The target is PA-IIL, a fucose-binding bacterial lectin. The site is a largely hydrophobic face of beta strands, bordered by loops and the chain's C-terminus, and the binder is an 84-residue minibinder with three helices. All structures here are computed rather than measured, so every effect on binding is a prediction.

Target sequence: MATQGVFTLPANTRFGVTAFANSSGTQTVNVLVNNETAATFSGQSTNNAVIGTQVLNSGSSGKVQVQVSVNGRPSDLVSAQVILTNELNFALVGSEDGTDNDYNDAVVVINWPLG

Starting binder sequence: QSAEEMVFKFLGELAEEMQKKEGLSRKEQIKEAMKLAKKGFDELEKKAKSEKMKNKIKLYRKAFMHHLNMMLEEVEAEEAAANQ

Each mutant is compared with the parent sequence, meaning the best design so far. Mutations are always in the binder, and target residues are identified as such.

Could R26K with K52H cost the binder some of its grip? No, the predicted grip tightens, and both are carried forward. On helix 2, K26 keeps arginine's contacts with target E87 and P113, adding a salt bridge to that glutamate and a hydrogen bond to the target's G115 backbone. On helix 3, H52 gives up a salt bridge to target D102. Either mutation could be responsible.

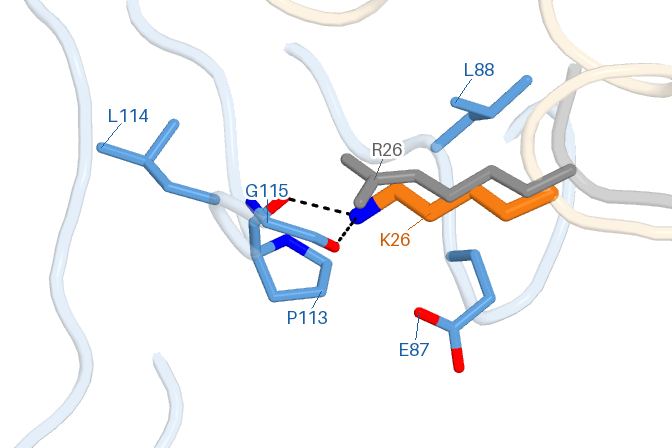
R26K, with the old side chain in gray, the new in orange, and target residues including E87, P113 and G115 in blue. The close-ups each come from a single predicted structure, whose polar contacts are dashed; the text follows the consensus of the predictions, so the two can differ.

Is the mutant combining E4H, K26R and H67N expected to keep, gain or lose binding? It is likely to gain, and becomes the parent sequence. H4, on helix 1, still rests against target V78, while R26 loses the salt bridge. On helix 3, N67 sheds several of histidine's contacts but still touches target F90 and V109 and hydrogen-bonds to target N111. A smaller residue may fit better here, though the contacts do not explain the gain.

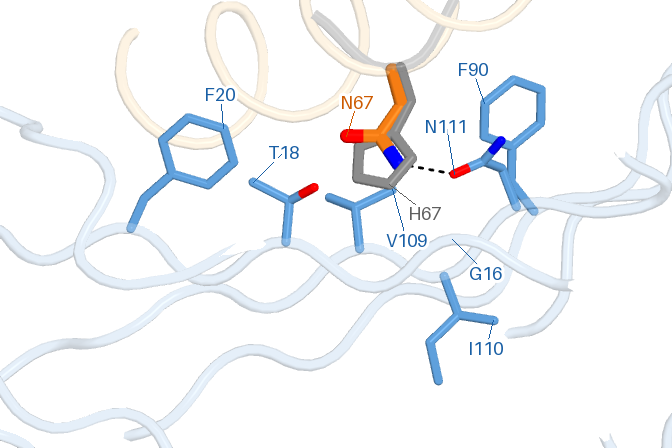
H67N beside target T18, F90, V109 and N111.

True or false: would A33R boost affinity? False; predicted affinity falls sharply, and no reliable bound arrangement emerges. A33, on helix 2, only grazes target L84 and L88. A long, charged arginine probably finds neither room nor a polar partner beside these leucines.

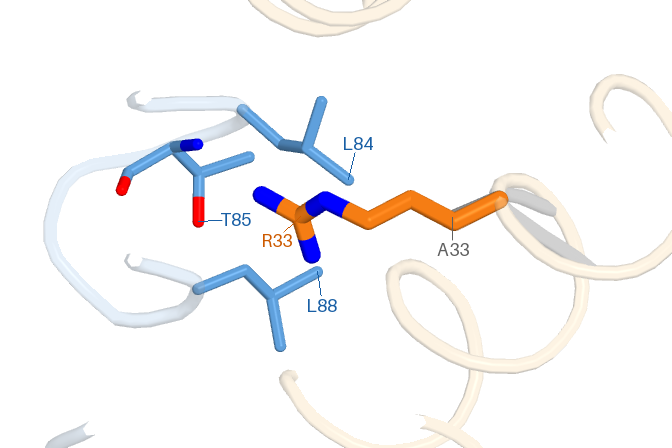
A33R overlaid on the parent's pose, near target L84, T85 and L88.

Is the mutant with F8L and H66M a poorer binder than the parent sequence? Yes, it is predicted to be poorer. On helix 1, F8 spans target V78, S79, A80 and L92, of which leucine reaches only A80. On helix 3, M66 keeps target F20 but trades target T18 for V50. Losing the broad aromatic surface is a plausible cause, though not an isolated one.

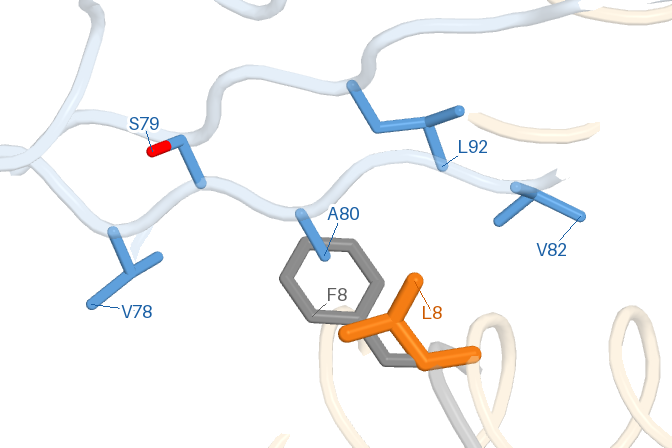
F8L beside target V78, S79, A80 and L92.

How do H4E, E22K and K49D together affect the bound state? The modelled complex is destabilised. E4 still meets target V78 but brings a negative charge close to target E96. Loop positions 22 and 49 make no lasting target contact before or after, so repulsion at position 4 is the most visible suspect.

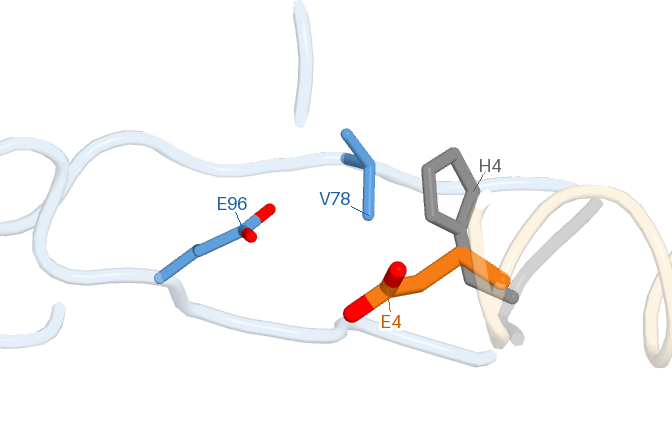
H4E beside target V78 and E96.

Could L11G, L14F and I30R loosen the binder's hold? Yes, the predicted hold is far weaker, with no dependable placement on the target. In the parent sequence, L11 and L14 on helix 1 cover target V82, L92 and L84, while I30 on helix 2 meets target L88. Removing a side chain, enlarging another and adding a charge probably disrupts this hydrophobic patch.

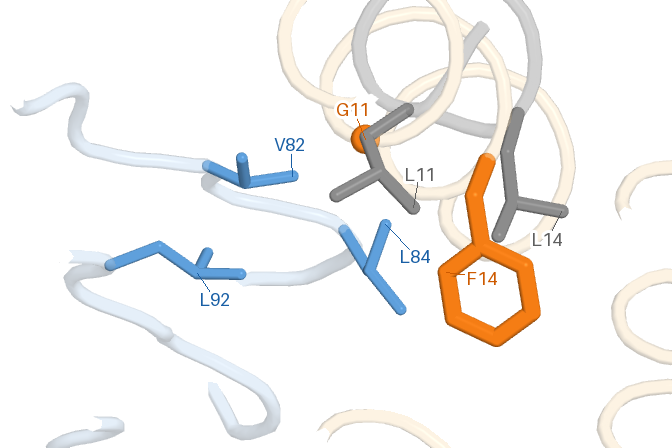
L11G and L14F overlaid on the parent's pose, near target V82, L84 and L92.

Should we expect A63M with L68M to keep, gain or lose binding? It is likely to lose a great deal. Both sit on helix 3. M63 extends beyond alanine's contact with target F20 to target L92, V107 and V109, while position 68 stays against target F90. Binder K62, however, loses its hold on target N48. The added bulk may wedge the helix away from the sheet.

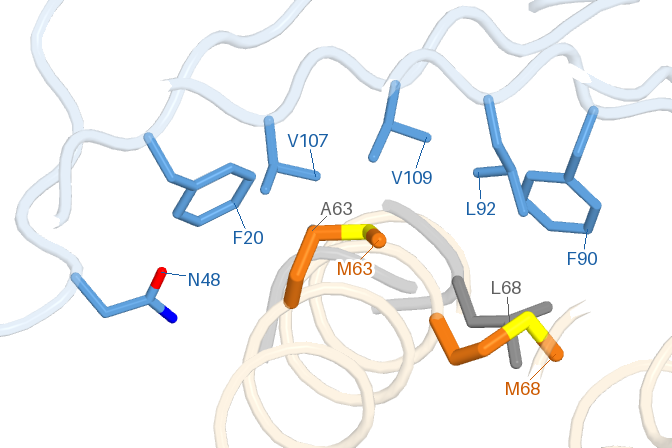
A63M and L68M among target F20, F90, L92, V107 and V109.

Is it true that M71E would raise affinity? No, predicted affinity goes down. M71, on helix 3, lies against target L88, F90 and N111, whereas glutamate offers only a hydrogen bond to that asparagine. This probably cannot repay the lost packing and the cost of placing a charge on a greasy surface.

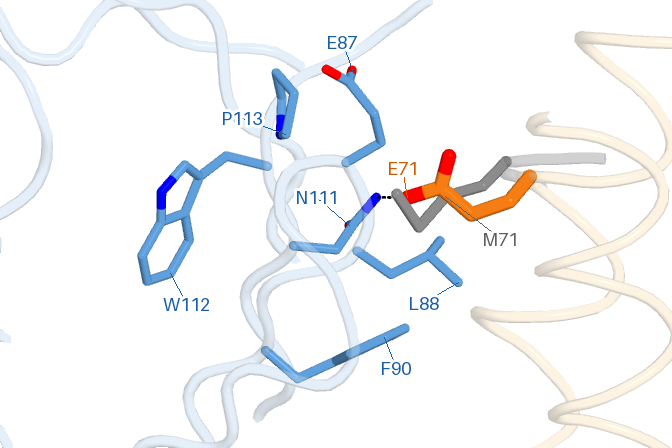
M71E beside target L88, F90 and N111.

Does the mutant with I30P, Y60Q and M70G bind less well than the parent sequence? Yes, it is predicted to bind far less well, and no convincing complex forms. Beforehand, I30 touches target L88, Y60 covers target G94 and V107, and M70 only brushes target T18 and T53. Proline and glycine may destabilise helices 2 and 3, and glutamine removes an aromatic ring, but these effects cannot be separated.

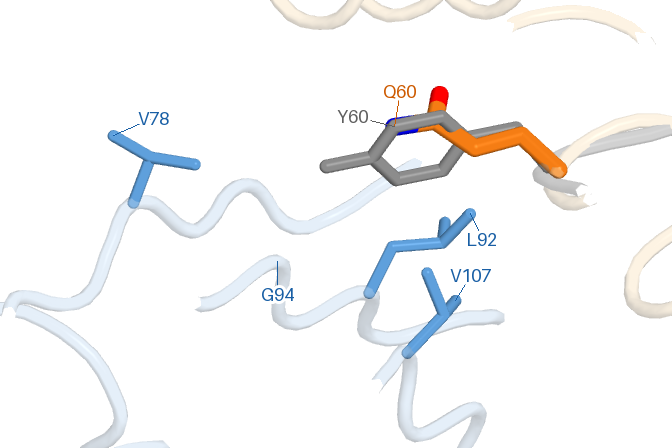
Y60Q overlaid on the parent's pose, near target L92, G94 and V107.

How would you characterise the impact of F8Y with L11T on the bound state? It is predicted to be greatly destabilised. On helix 1, Y8 keeps target A80 and reaches target V82 but leaves target V78, S79 and L92. T11 also touches that valine and loses target L92. Two new hydroxyl groups probably suit this nonpolar patch poorly, although neither mutation is tested alone.

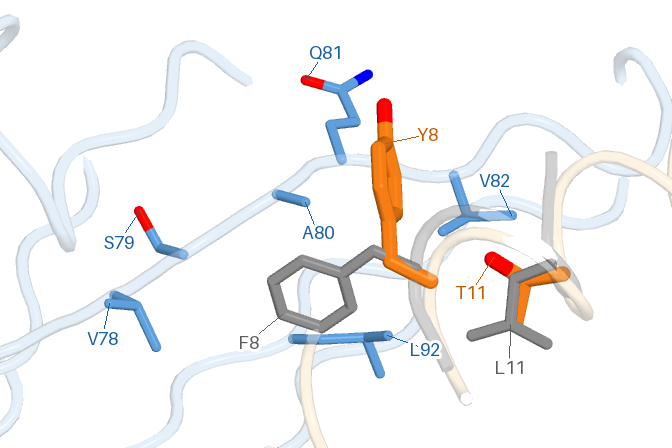
F8Y and L11T beside target V78, S79, A80, V82 and L92.

Could L59F weaken the grip? No, the computed grip tightens, and F59 joins the parent sequence. On helix 3, the ring keeps leucine's contacts with target N22, N48 and V107 and also reaches target F20, A21 and N104. Fuller coverage of this edge of the sheet probably explains the gain, which comes despite N67 losing its hydrogen bond to target N111.

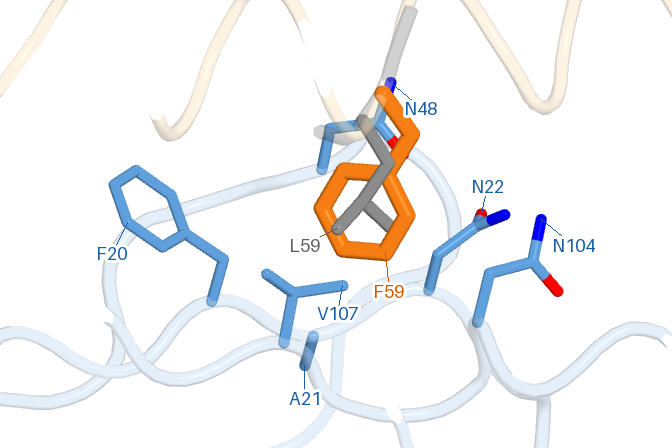
L59F among target F20, A21, N22, N48, N104 and V107.

Is the mutant with R26K and N67G expected to keep, gain or lose binding? It is likely to gain, and both mutations are kept. K26 makes the same contacts as arginine, with target E87 and P113. G67 scarcely reaches target F90 and V109, where asparagine rested, but binder K62 now meets target F20 and binder H66 hydrogen-bonds to target T18. Removing the side chain may let helix 3 settle closer, though lysine could also contribute.

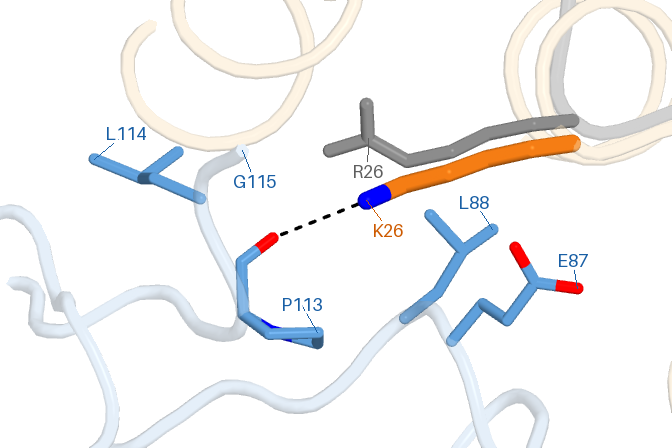
R26K beside target E87, P113 and G115.

True or false: would K26R, G67N and E74K together boost affinity? False; predicted affinity drops. R26 keeps lysine's contacts, while N67 returns to target V109 and the recent contacts of binder K62 and H66 disappear. On helix 3, E74K replaces a salt bridge to target R14 with two neighbouring positive charges. That repulsion probably hurts, but undoing the previous gain could itself account for the drop.

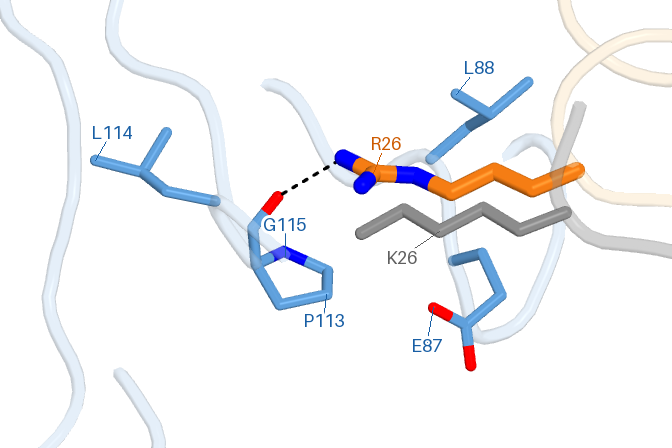
K26R beside target E87, P113 and G115.

Is the H4R mutant a poorer binder than the parent sequence? Yes, it is predicted to be poorer. Arginine rests against target V78 as histidine does, while binder Y60 loses its contact with target G94. The long side chain may disturb nearby packing, but its own contacts do not explain the loss.

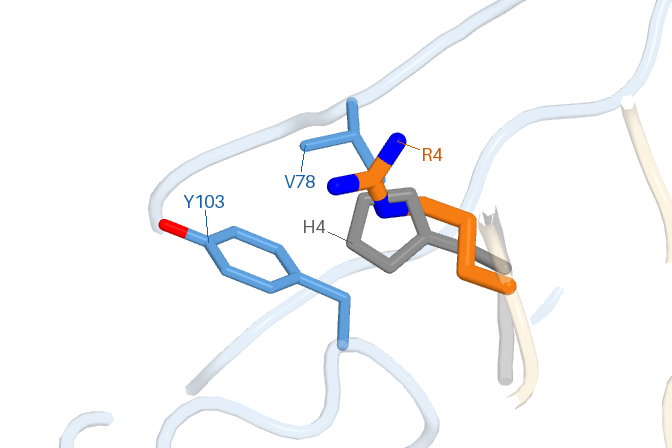
H4R beside target V78 and Y103.

What do A33L and M71F do to the bound state? The modelled complex is destabilised. L33 presses on target L84, which alanine only grazes, and F71 keeps most of methionine's partners, trading target P113 for L114. Meanwhile, binder M18 leaves target L84, and binder Q19 loses its hydrogen bond to the target's I83 backbone. The extra bulk may displace the end of helix 1.

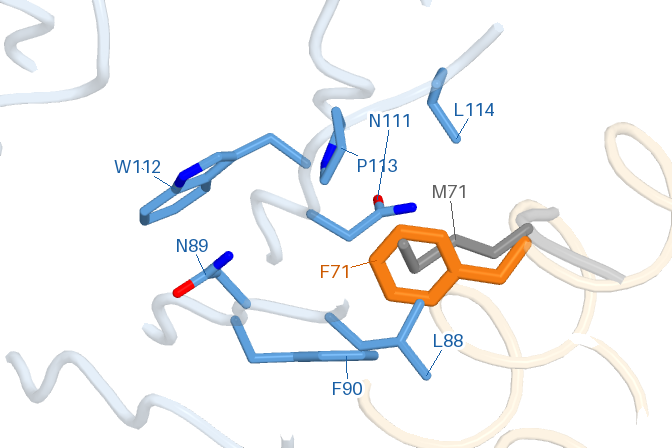
M71F among target L88, F90, N111, W112, P113 and L114.

Could L14F with L68F cost the binder some of its grip? Yes, the predicted grip loosens greatly. F14 stays against target L84, and F68 now reaches that same leucine as well as target F90, while binder M18 loses target T85. Two rings converging on one spot probably crowd the interface or the binder's own core.

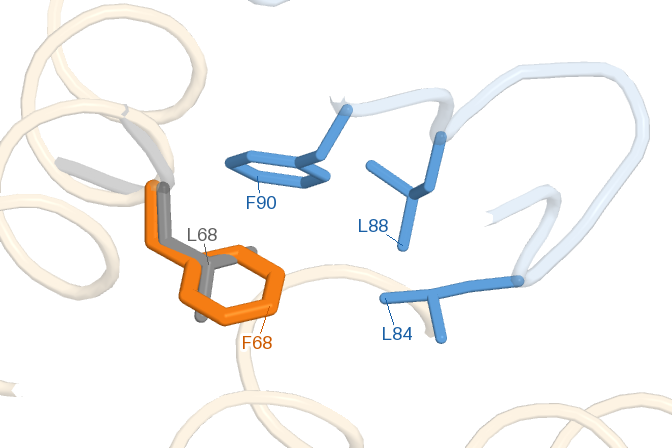
L68F beside target L84, L88 and F90.

Should we expect H4Y with F59Q to keep, gain or lose binding? It is likely to keep about the same binding, and the parent sequence stays as it is. Y4 touches target Y103 as well as V78. Q59 gives up target F20, A21 and V107 but hydrogen-bonds to target N22 and N104. These polar contacts may stand in for the ring's packing, or a gain at one position may offset a loss at the other.

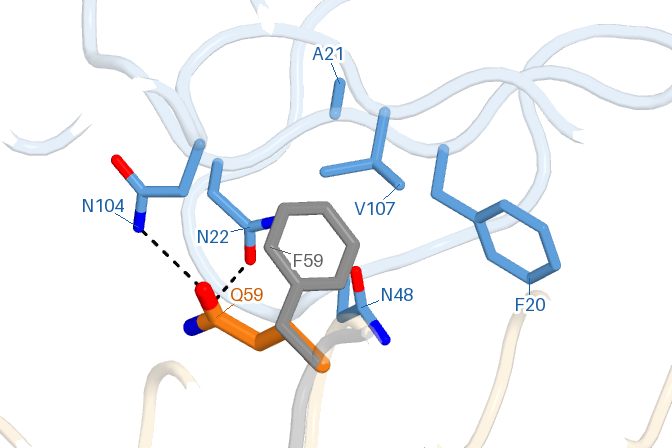
F59Q among target F20, A21, N22, N48, N104 and V107.

The best design overall carries E4H, R26K, K52H, L59F and H67G. It is predicted to bind far better than the starting binder, with a confidently modelled interface.

Final binder sequence: QSAHEMVFKFLGELAEEMQKKEGLSKKEQIKEAMKLAKKGFDELEKKAKSEHMKNKIKFYRKAFMHGLNMMLEEVEAEEAAANQ

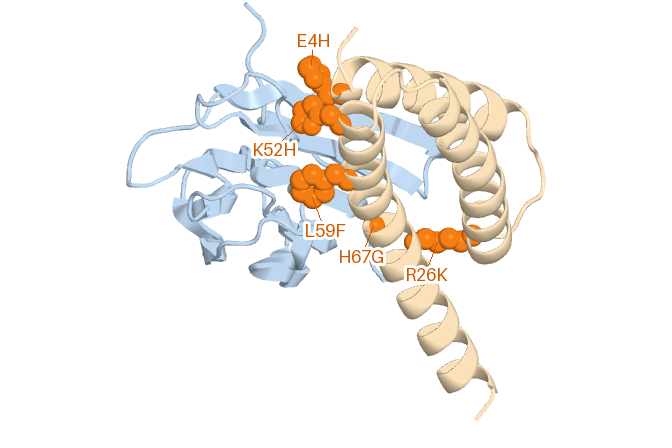
The final complex, with the target in pale blue, the binder in pale orange, and side chains that differ from the start as orange spheres.

The predictions favor a closely fitted hydrophobic face. Binder F8, L11, L14, M18 and I30 cover the target from V78 to L88, while binder Y60, F64, L68 and M71 cover the strands bearing target F90, V107 and N111. Phenylalanine does better than leucine at position 59, where glutamine may also serve. Small residues appear to suit positions 33, 63 and 67, probably because they let the helices lie close to the sheet.

Around the rim, the predictions favor histidine over a charged residue at position 4. The best design also places a positive side chain at 26 beside target E87 and glutamate at 74 opposite target R14, though neither contribution is isolated. The changes to avoid, judging largely from combined mutations, are polar or charged groups in the hydrophobic centre, extra bulk around target L84 or at binder position 63, and like charges near target E96 or R14.